Designing a nanobody against elongation factor 1-beta

A surface that sets hydrophobic side chains beside an acidic loop poses a chemical problem: a binder has to cover the oily groups without stripping water from charges it cannot pair. The site considered here, on elongation factor 1-beta from the TACK group of archaea, is such a surface. Every structure and binding outcome below is computed, and nothing has been measured.

Target sequence: MGAILVVYKVFPEDIVEDFEPLKAKIKAILPQASAIEGWGTEDVAFGLKALLVQIRFPEDKMGVVEEFEQALAKIQGVSQAEAFNIRRTSRD

Starting nanobody: EVQLVESGGGLVQPGRSLTLSCAASGFAVSKFIMGWYRQAPGKQRELVAAIGKRGIKYADSVKGRFTISRDNAKNSIYLQMNSLRPEDTALYYCAAFDLRRMEPYWGQGTQVTVSS

Numbering is sequential along each chain and follows no antibody scheme. At the start, binder Tyr37, Leu47, Ala95, Phe97 and Trp106 surround target Phe46, while the CDR2 backbone hydrogen-bonds to target Asp14. Each candidate is made from the working design, the best so far, and its changes are carried forward only if it improves on that design.

Relative to the working design, a candidate with binder Gly55 to Ile and Lys57 to Arg is predicted to bind worse. In CDR2, Gly55 makes a backbone hydrogen bond to target Asp14, and Lys57 forms a salt bridge with target Glu17 while resting on Gly47. The candidate cannot be placed reliably, so its contacts offer no explanation.

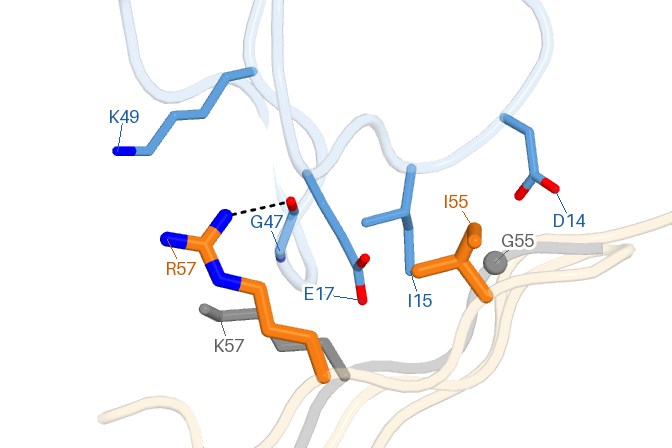
Binder Gly55 to Ile and Lys57 to Arg, old side chains in gray and new in orange, with target Asp14, Ile15, Glu17 and Gly47 in blue. The close-ups each come from a single predicted structure, whose polar contacts are dashed; some don't hold up in repeat predictions, and the text doesn't count them.

Leu99 to Ile with Pro104 to Ala gives what is expected to be a better binder, and both CDR3 changes are kept. Ile99 retains the packing against target Leu48 and the backbone hydrogen bond to Gln80, but leaves Glu13. Ala104 settles against target Phe46, which proline only grazes. Fuller coverage of that ring may help, although neither change is tested alone.

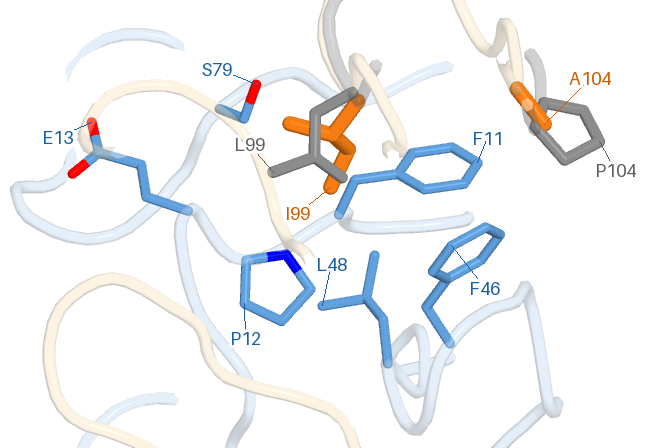
Binder Leu99 to Ile and Pro104 to Ala, with target Glu13, Phe46 and Leu48.

The predicted effect on binding of Lys53 to Arg with Met102 to Arg is negligible. Binder Arg53 keeps its backbone bond to target Asp14 and adds a salt bridge to Glu13, while Arg102 stays on target Phe11 and pairs with Glu82. Binder Arg100 also gains a backbone bond to target Gln80. These polar contacts may only repay the cost of shedding water.

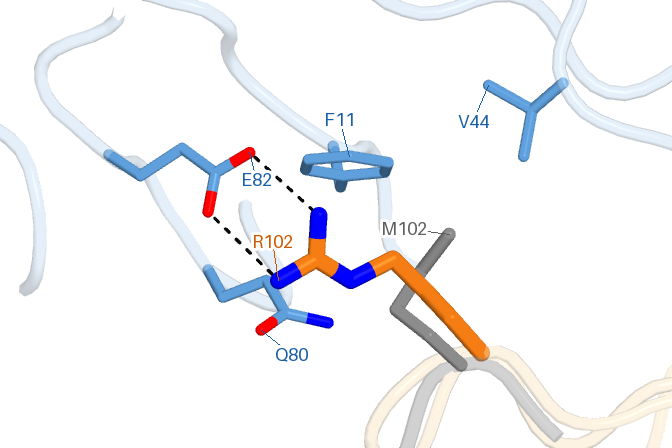
Binder Met102 to Arg, with target Phe11, Val44, Gln80 and Glu82.

Against the working design, Ala50 to Glu with Ala104 to Trp is predicted to bind far worse. Binder Ala50 lies at the fringe of target Ile15 and Phe46, and Ala104 sits directly against Phe46. No dependable arrangement emerges for the candidate. A carboxylate near oily groups or an indole in place of a methyl could each be responsible.

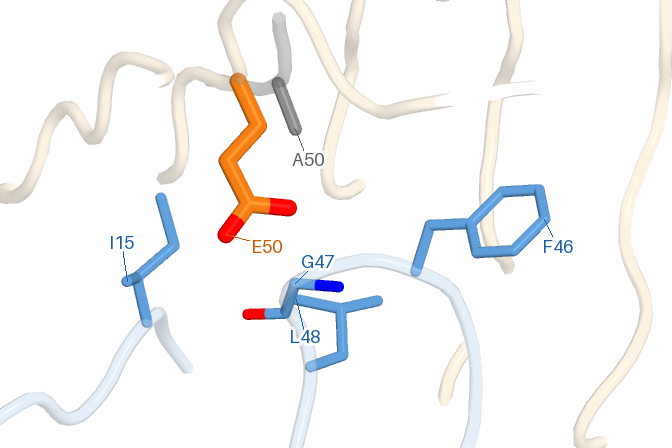
Binder Ala50 to Glu, with target Ile15, Phe46 and Leu48.

Ile33 to His with Ile99 to Leu yields a poorer predicted binder. In the working design, Ile33 of CDR1 touches target Ile15, Phe46 and Leu48, whereas the candidate's placement is uncertain. Because the starting nanobody docks with Leu99, suspicion falls on putting polar histidine among hydrophobic side chains, though that change is not isolated.

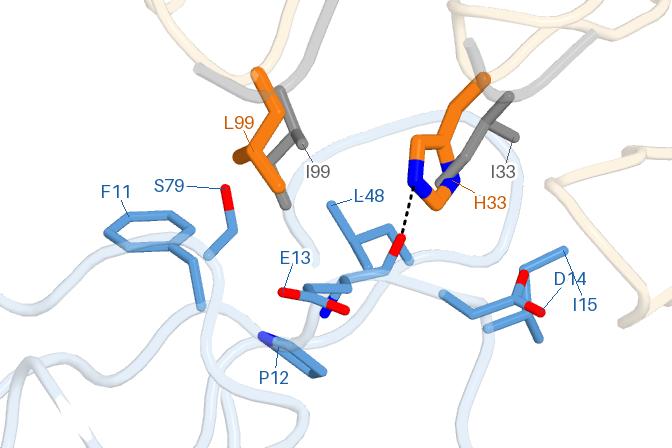
Binder Ile33 to His and Ile99 to Leu, with target Glu13, Ile15 and Leu48.

For Lys53 to Arg with Gly55 to Ser, computed binding is about unchanged. Binder Arg53 again pairs with target Glu13, and Ser55 hydrogen-bonds to target Asp14, as the glycine backbone does, while also reaching Ile15. Position 55 appears to have room for a small side chain, but the added contacts bring no net benefit.

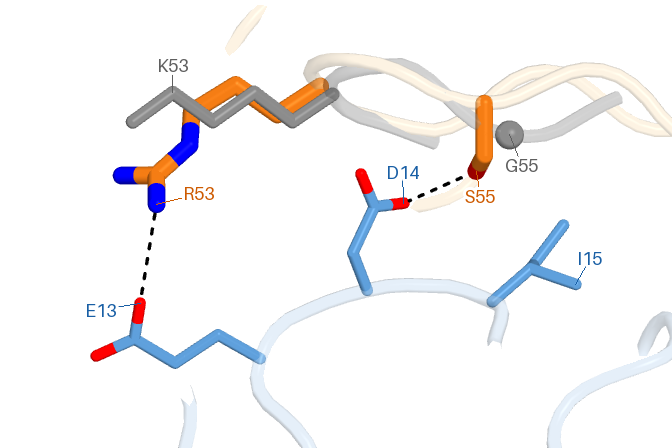
Binder Lys53 to Arg and Gly55 to Ser, with target Glu13, Asp14 and Ile15.

Compared with the working design, Arg54 to Asn with Arg100 to His is expected to bind about the same. Binder residue 54 holds target Asp14 through its backbone either way. His100 hydrogen-bonds to target Ser79, where arginine only brushes Ser79 and Gln80, perhaps merely replacing a bond to water.

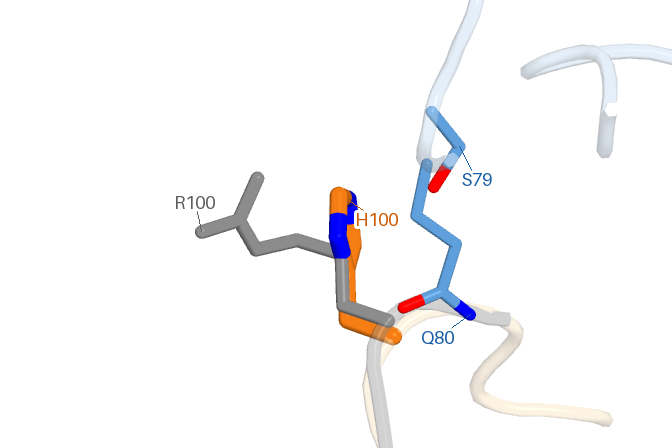
Binder Arg100 to His, with target Ser79 and Gln80.

Arg54 to Asn alone leaves the binder on par with the working design in the prediction. The hydrogen bond to target Asp14 comes from the main chain and survives. The arginine's positive charge seems to contribute little, despite the acidic loop nearby.

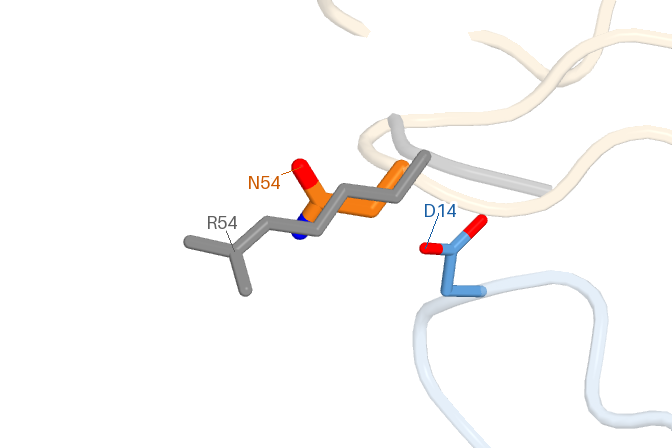
Binder Arg54 to Asn, with target Asp14.

The computed effect of Ala95 to Tyr with Phe97 to Asn is a decrease in binding. Binder Tyr95 stays against target Phe46 and adds a hydrogen bond to its backbone. However, Phe97 spans target Val44, Ala45, Phe46 and Leu48, and Asn97 reaches only Phe46. Binder Leu47, Ile99 and Met102 also lose their respective contacts with target Phe46, Gln80 and Phe11. The new bond apparently cannot offset these losses.

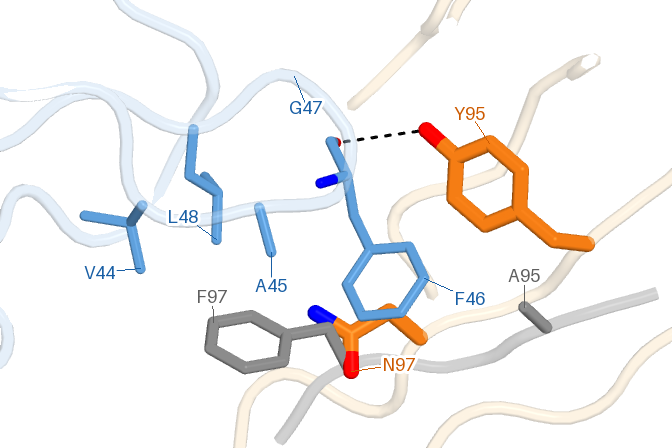
Binder Ala95 to Tyr and Phe97 to Asn, with target Val44, Ala45, Phe46 and Leu48.

Relative to the working design, Phe97 to Trp with Ile99 to Ala is predicted to bind worse. Binder Trp97 still covers target Val44, Ala45 and Phe46, but neither new residue packs against Leu48, and Ala99 lacks the backbone bond to target Gln80. Uncovering Leu48 is a plausible cost, which a new contact between binder Ile33 and target Asp14 does not make up.

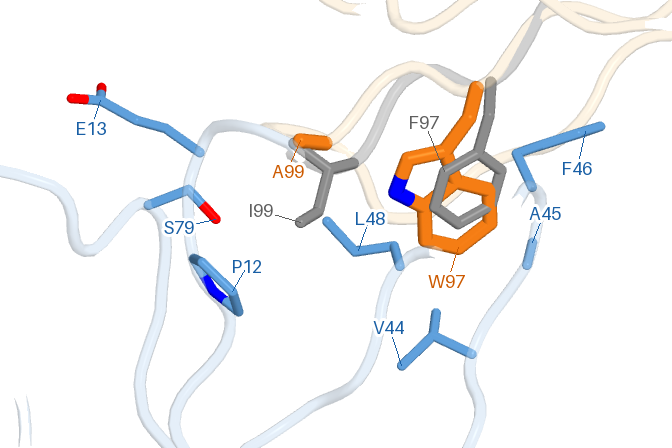
Binder Phe97 to Trp and Ile99 to Ala, with target Val44, Ala45, Phe46 and Leu48.

Ile51 to Tyr with Arg100 to Thr makes what is expected to be a poorer binder. Binder Ile51 only skims target Ile15, and Tyr51 finds no consistent partner. Position 100 goes from faint contact with target Ser79 and Gln80 to faint contact with Gln80 alone. These marginal contacts do not explain the result.

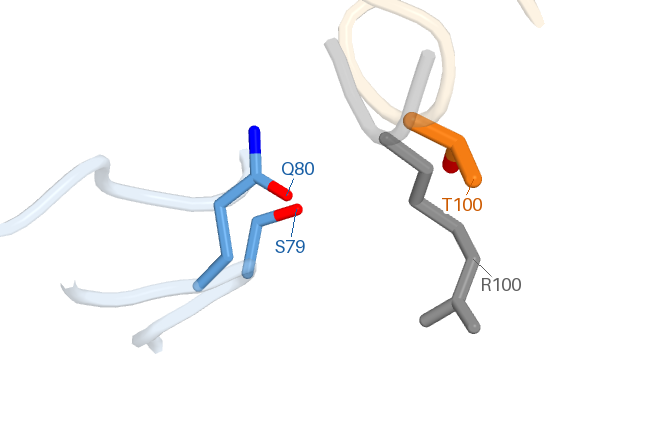
Binder Arg100 to Thr, with target Ser79 and Gln80.

With Ile99 to Phe, predicted binding decreases. The ring keeps target Leu48 and extends to Pro12, Glu13 and Val44, and binder Ile33 picks up target Asp14. Yet the backbone hydrogen bond from residue 99 to target Gln80 disappears. The larger side chain may pull CDR3 out of position, so that touching more of the target gives a poorer fit.

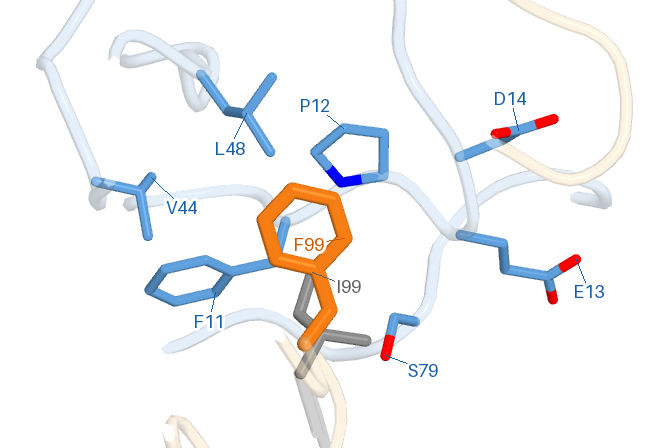
Binder Ile99 to Phe, with target Pro12, Glu13, Val44 and Leu48.

Set against the working design, Gly55 to Trp with Ala95 to Ile is predicted to bind far worse. Binder Gly55 bonds to target Asp14 and Ala95 abuts target Phe46, but the candidate has no trustworthy docked structure. Crowding at either site is possible, although tyrosine at 95 still permits docking in an earlier candidate.

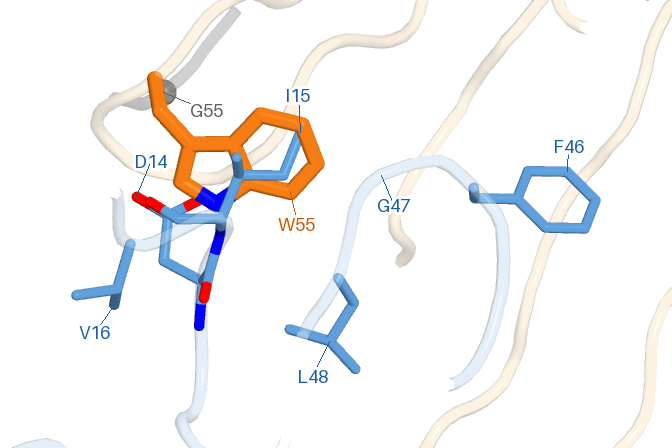
Binder Gly55 to Trp, laid onto the earlier design's pose, with target Asp14, Ile15 and Phe46.

Lys57 to Tyr gives a better predicted binder and is carried forward. In the working design, Lys57 rests on target Gly47 and no longer shows its initial salt bridge. Tyrosine also lies on Gly47, and a flat ring may suit the backbone that glycine leaves exposed. Elsewhere, binder Arg100 gains a hydrogen bond to the backbone of target Ser79, while binder Trp106 leaves target Phe46.

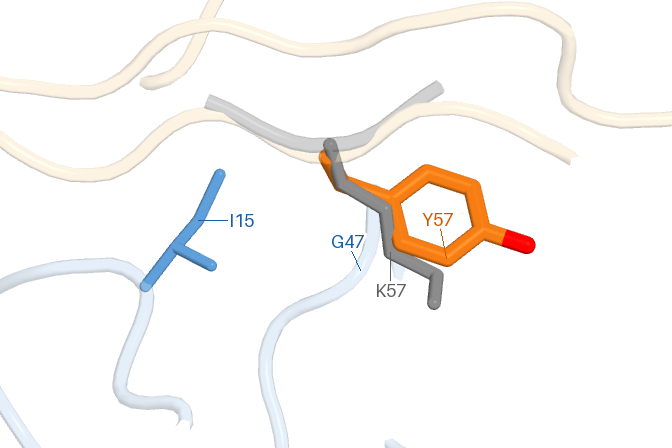
Binder Lys57 to Tyr, with target Ile15 and Gly47.

The modelled effect of Tyr57 to Leu is a large decrease in binding. Leucine still touches target Gly47, but binder Ala50 loses the packing it now has against target Phe46, and Arg100 loses its bond to target Ser79. Binder Trp106 returns to Phe46. Hydrophobicity alone seems insufficient at 57, where tyrosine's shape may help seat the whole nanobody.

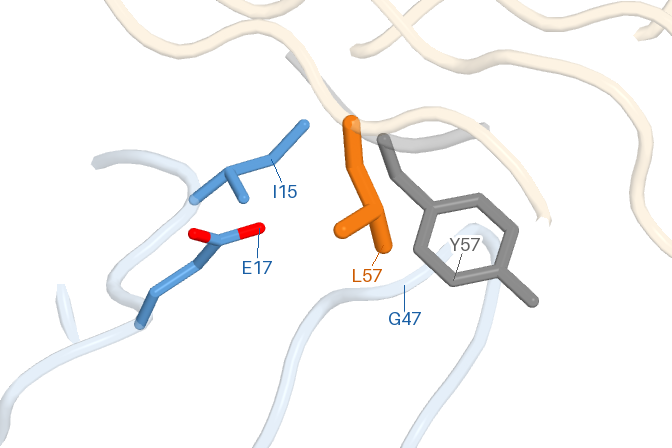
Binder Tyr57 to Leu, with target Ile15, Glu17 and Gly47.

Relative to the working design, Met102 to Arg with Ala104 to Ser is expected to bind about the same. Binder Arg102 keeps target Phe11 and trades contact with Val44 for a salt bridge to Glu82, while Ser104 has only a glancing contact with target Phe46. The added ion pair and the lost packing may cancel.

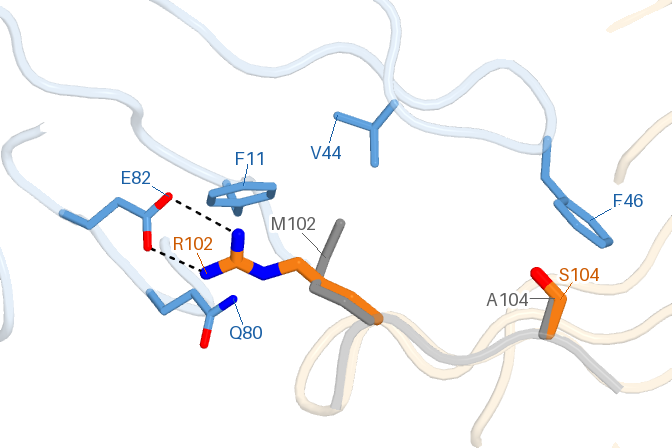
Binder Met102 to Arg and Ala104 to Ser, with target Phe11, Val44, Phe46 and Glu82.

Arg54 to Asn, now in the binder carrying Tyr57, is predicted to be on par with the working design. The backbone bond to target Asp14 again persists, suggesting that the two side chains are interchangeable here.

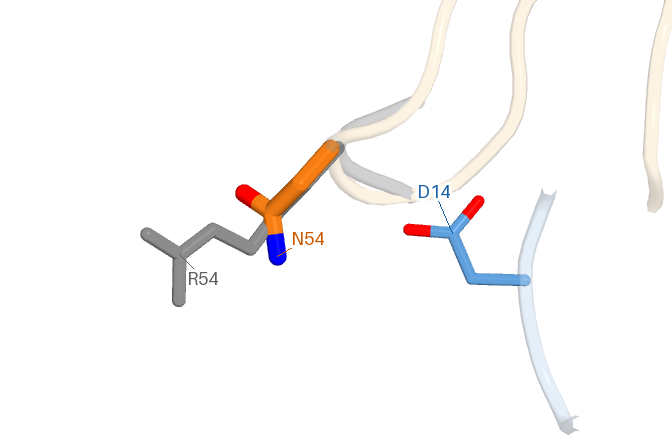
Binder Arg54 to Asn, beside target Asp14.

For Arg54 to Asn with Met102 to Leu, computed binding increases, and both changes are kept. Binder Asn54 preserves the bond to target Asp14, Leu102 stays on target Phe11 but leaves Val44, and Arg100 gains a backbone bond to target Gln80. Since Asn54 alone is neutral in this background, leucine is the likely source of the gain. Being less flexible than methionine or arginine, it may settle against Phe11 at lower cost.

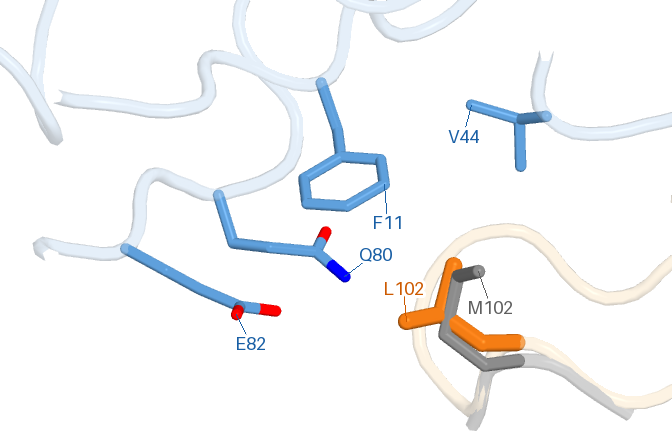
Binder Met102 to Leu, with target Phe11, Val44 and Gln80.

This candidate is the best design overall, carrying Arg54 to Asn, Lys57 to Tyr, Leu99 to Ile, Met102 to Leu and Pro104 to Ala. It is predicted to bind far better than the start, with moderate confidence in the modelled interface.

Final nanobody: EVQLVESGGGLVQPGRSLTLSCAASGFAVSKFIMGWYRQAPGKQRELVAAIGKNGIYYADSVKGRFTISRDNAKNSIYLQMNSLRPEDTALYYCAAFDIRRLEAYWGQGTQVTVSS

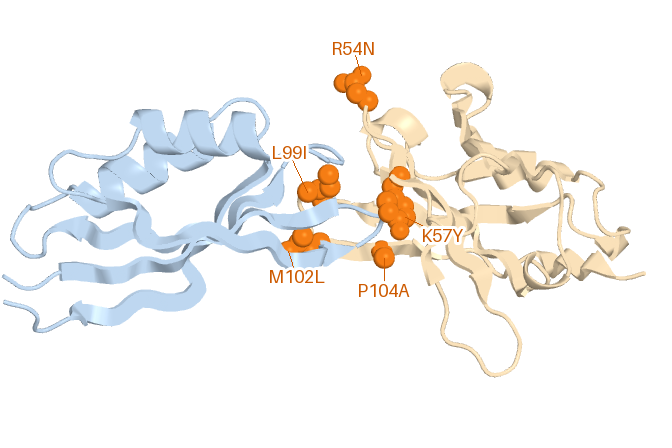
The whole final complex, with the target in pale blue, the binder in pale orange and side chains that differ from the start as orange spheres.

The predictions favor a binder that encloses target Phe46 in a largely hydrophobic pocket, formed by binder Ile33, Tyr37, Leu47, Phe97 and alanines at 50, 95 and 104, with Tyr37 also bonding to the Phe46 backbone. Around that core, they favor tyrosine at binder position 57 over target Gly47, isoleucine at 99 against target Leu48, and leucine at 102 on target Phe11. The polar anchors rely on backbone atoms, linking binder residues 53 to 55 with target Asp14, and binder residues 99 and 100 with the target's Ser79 and Gln80 segment.

Added salt bridges to target Glu13 or Glu82 bring no predicted gain in the combinations tried. The clearest choices to avoid in the binder are leucine at 57 and phenylalanine at 99. Paired changes also argue, less certainly, against bulk at 55, 95 or 104, against polar or charged residues at 33, 50 or 97, and against withdrawing CDR3 from target Leu48.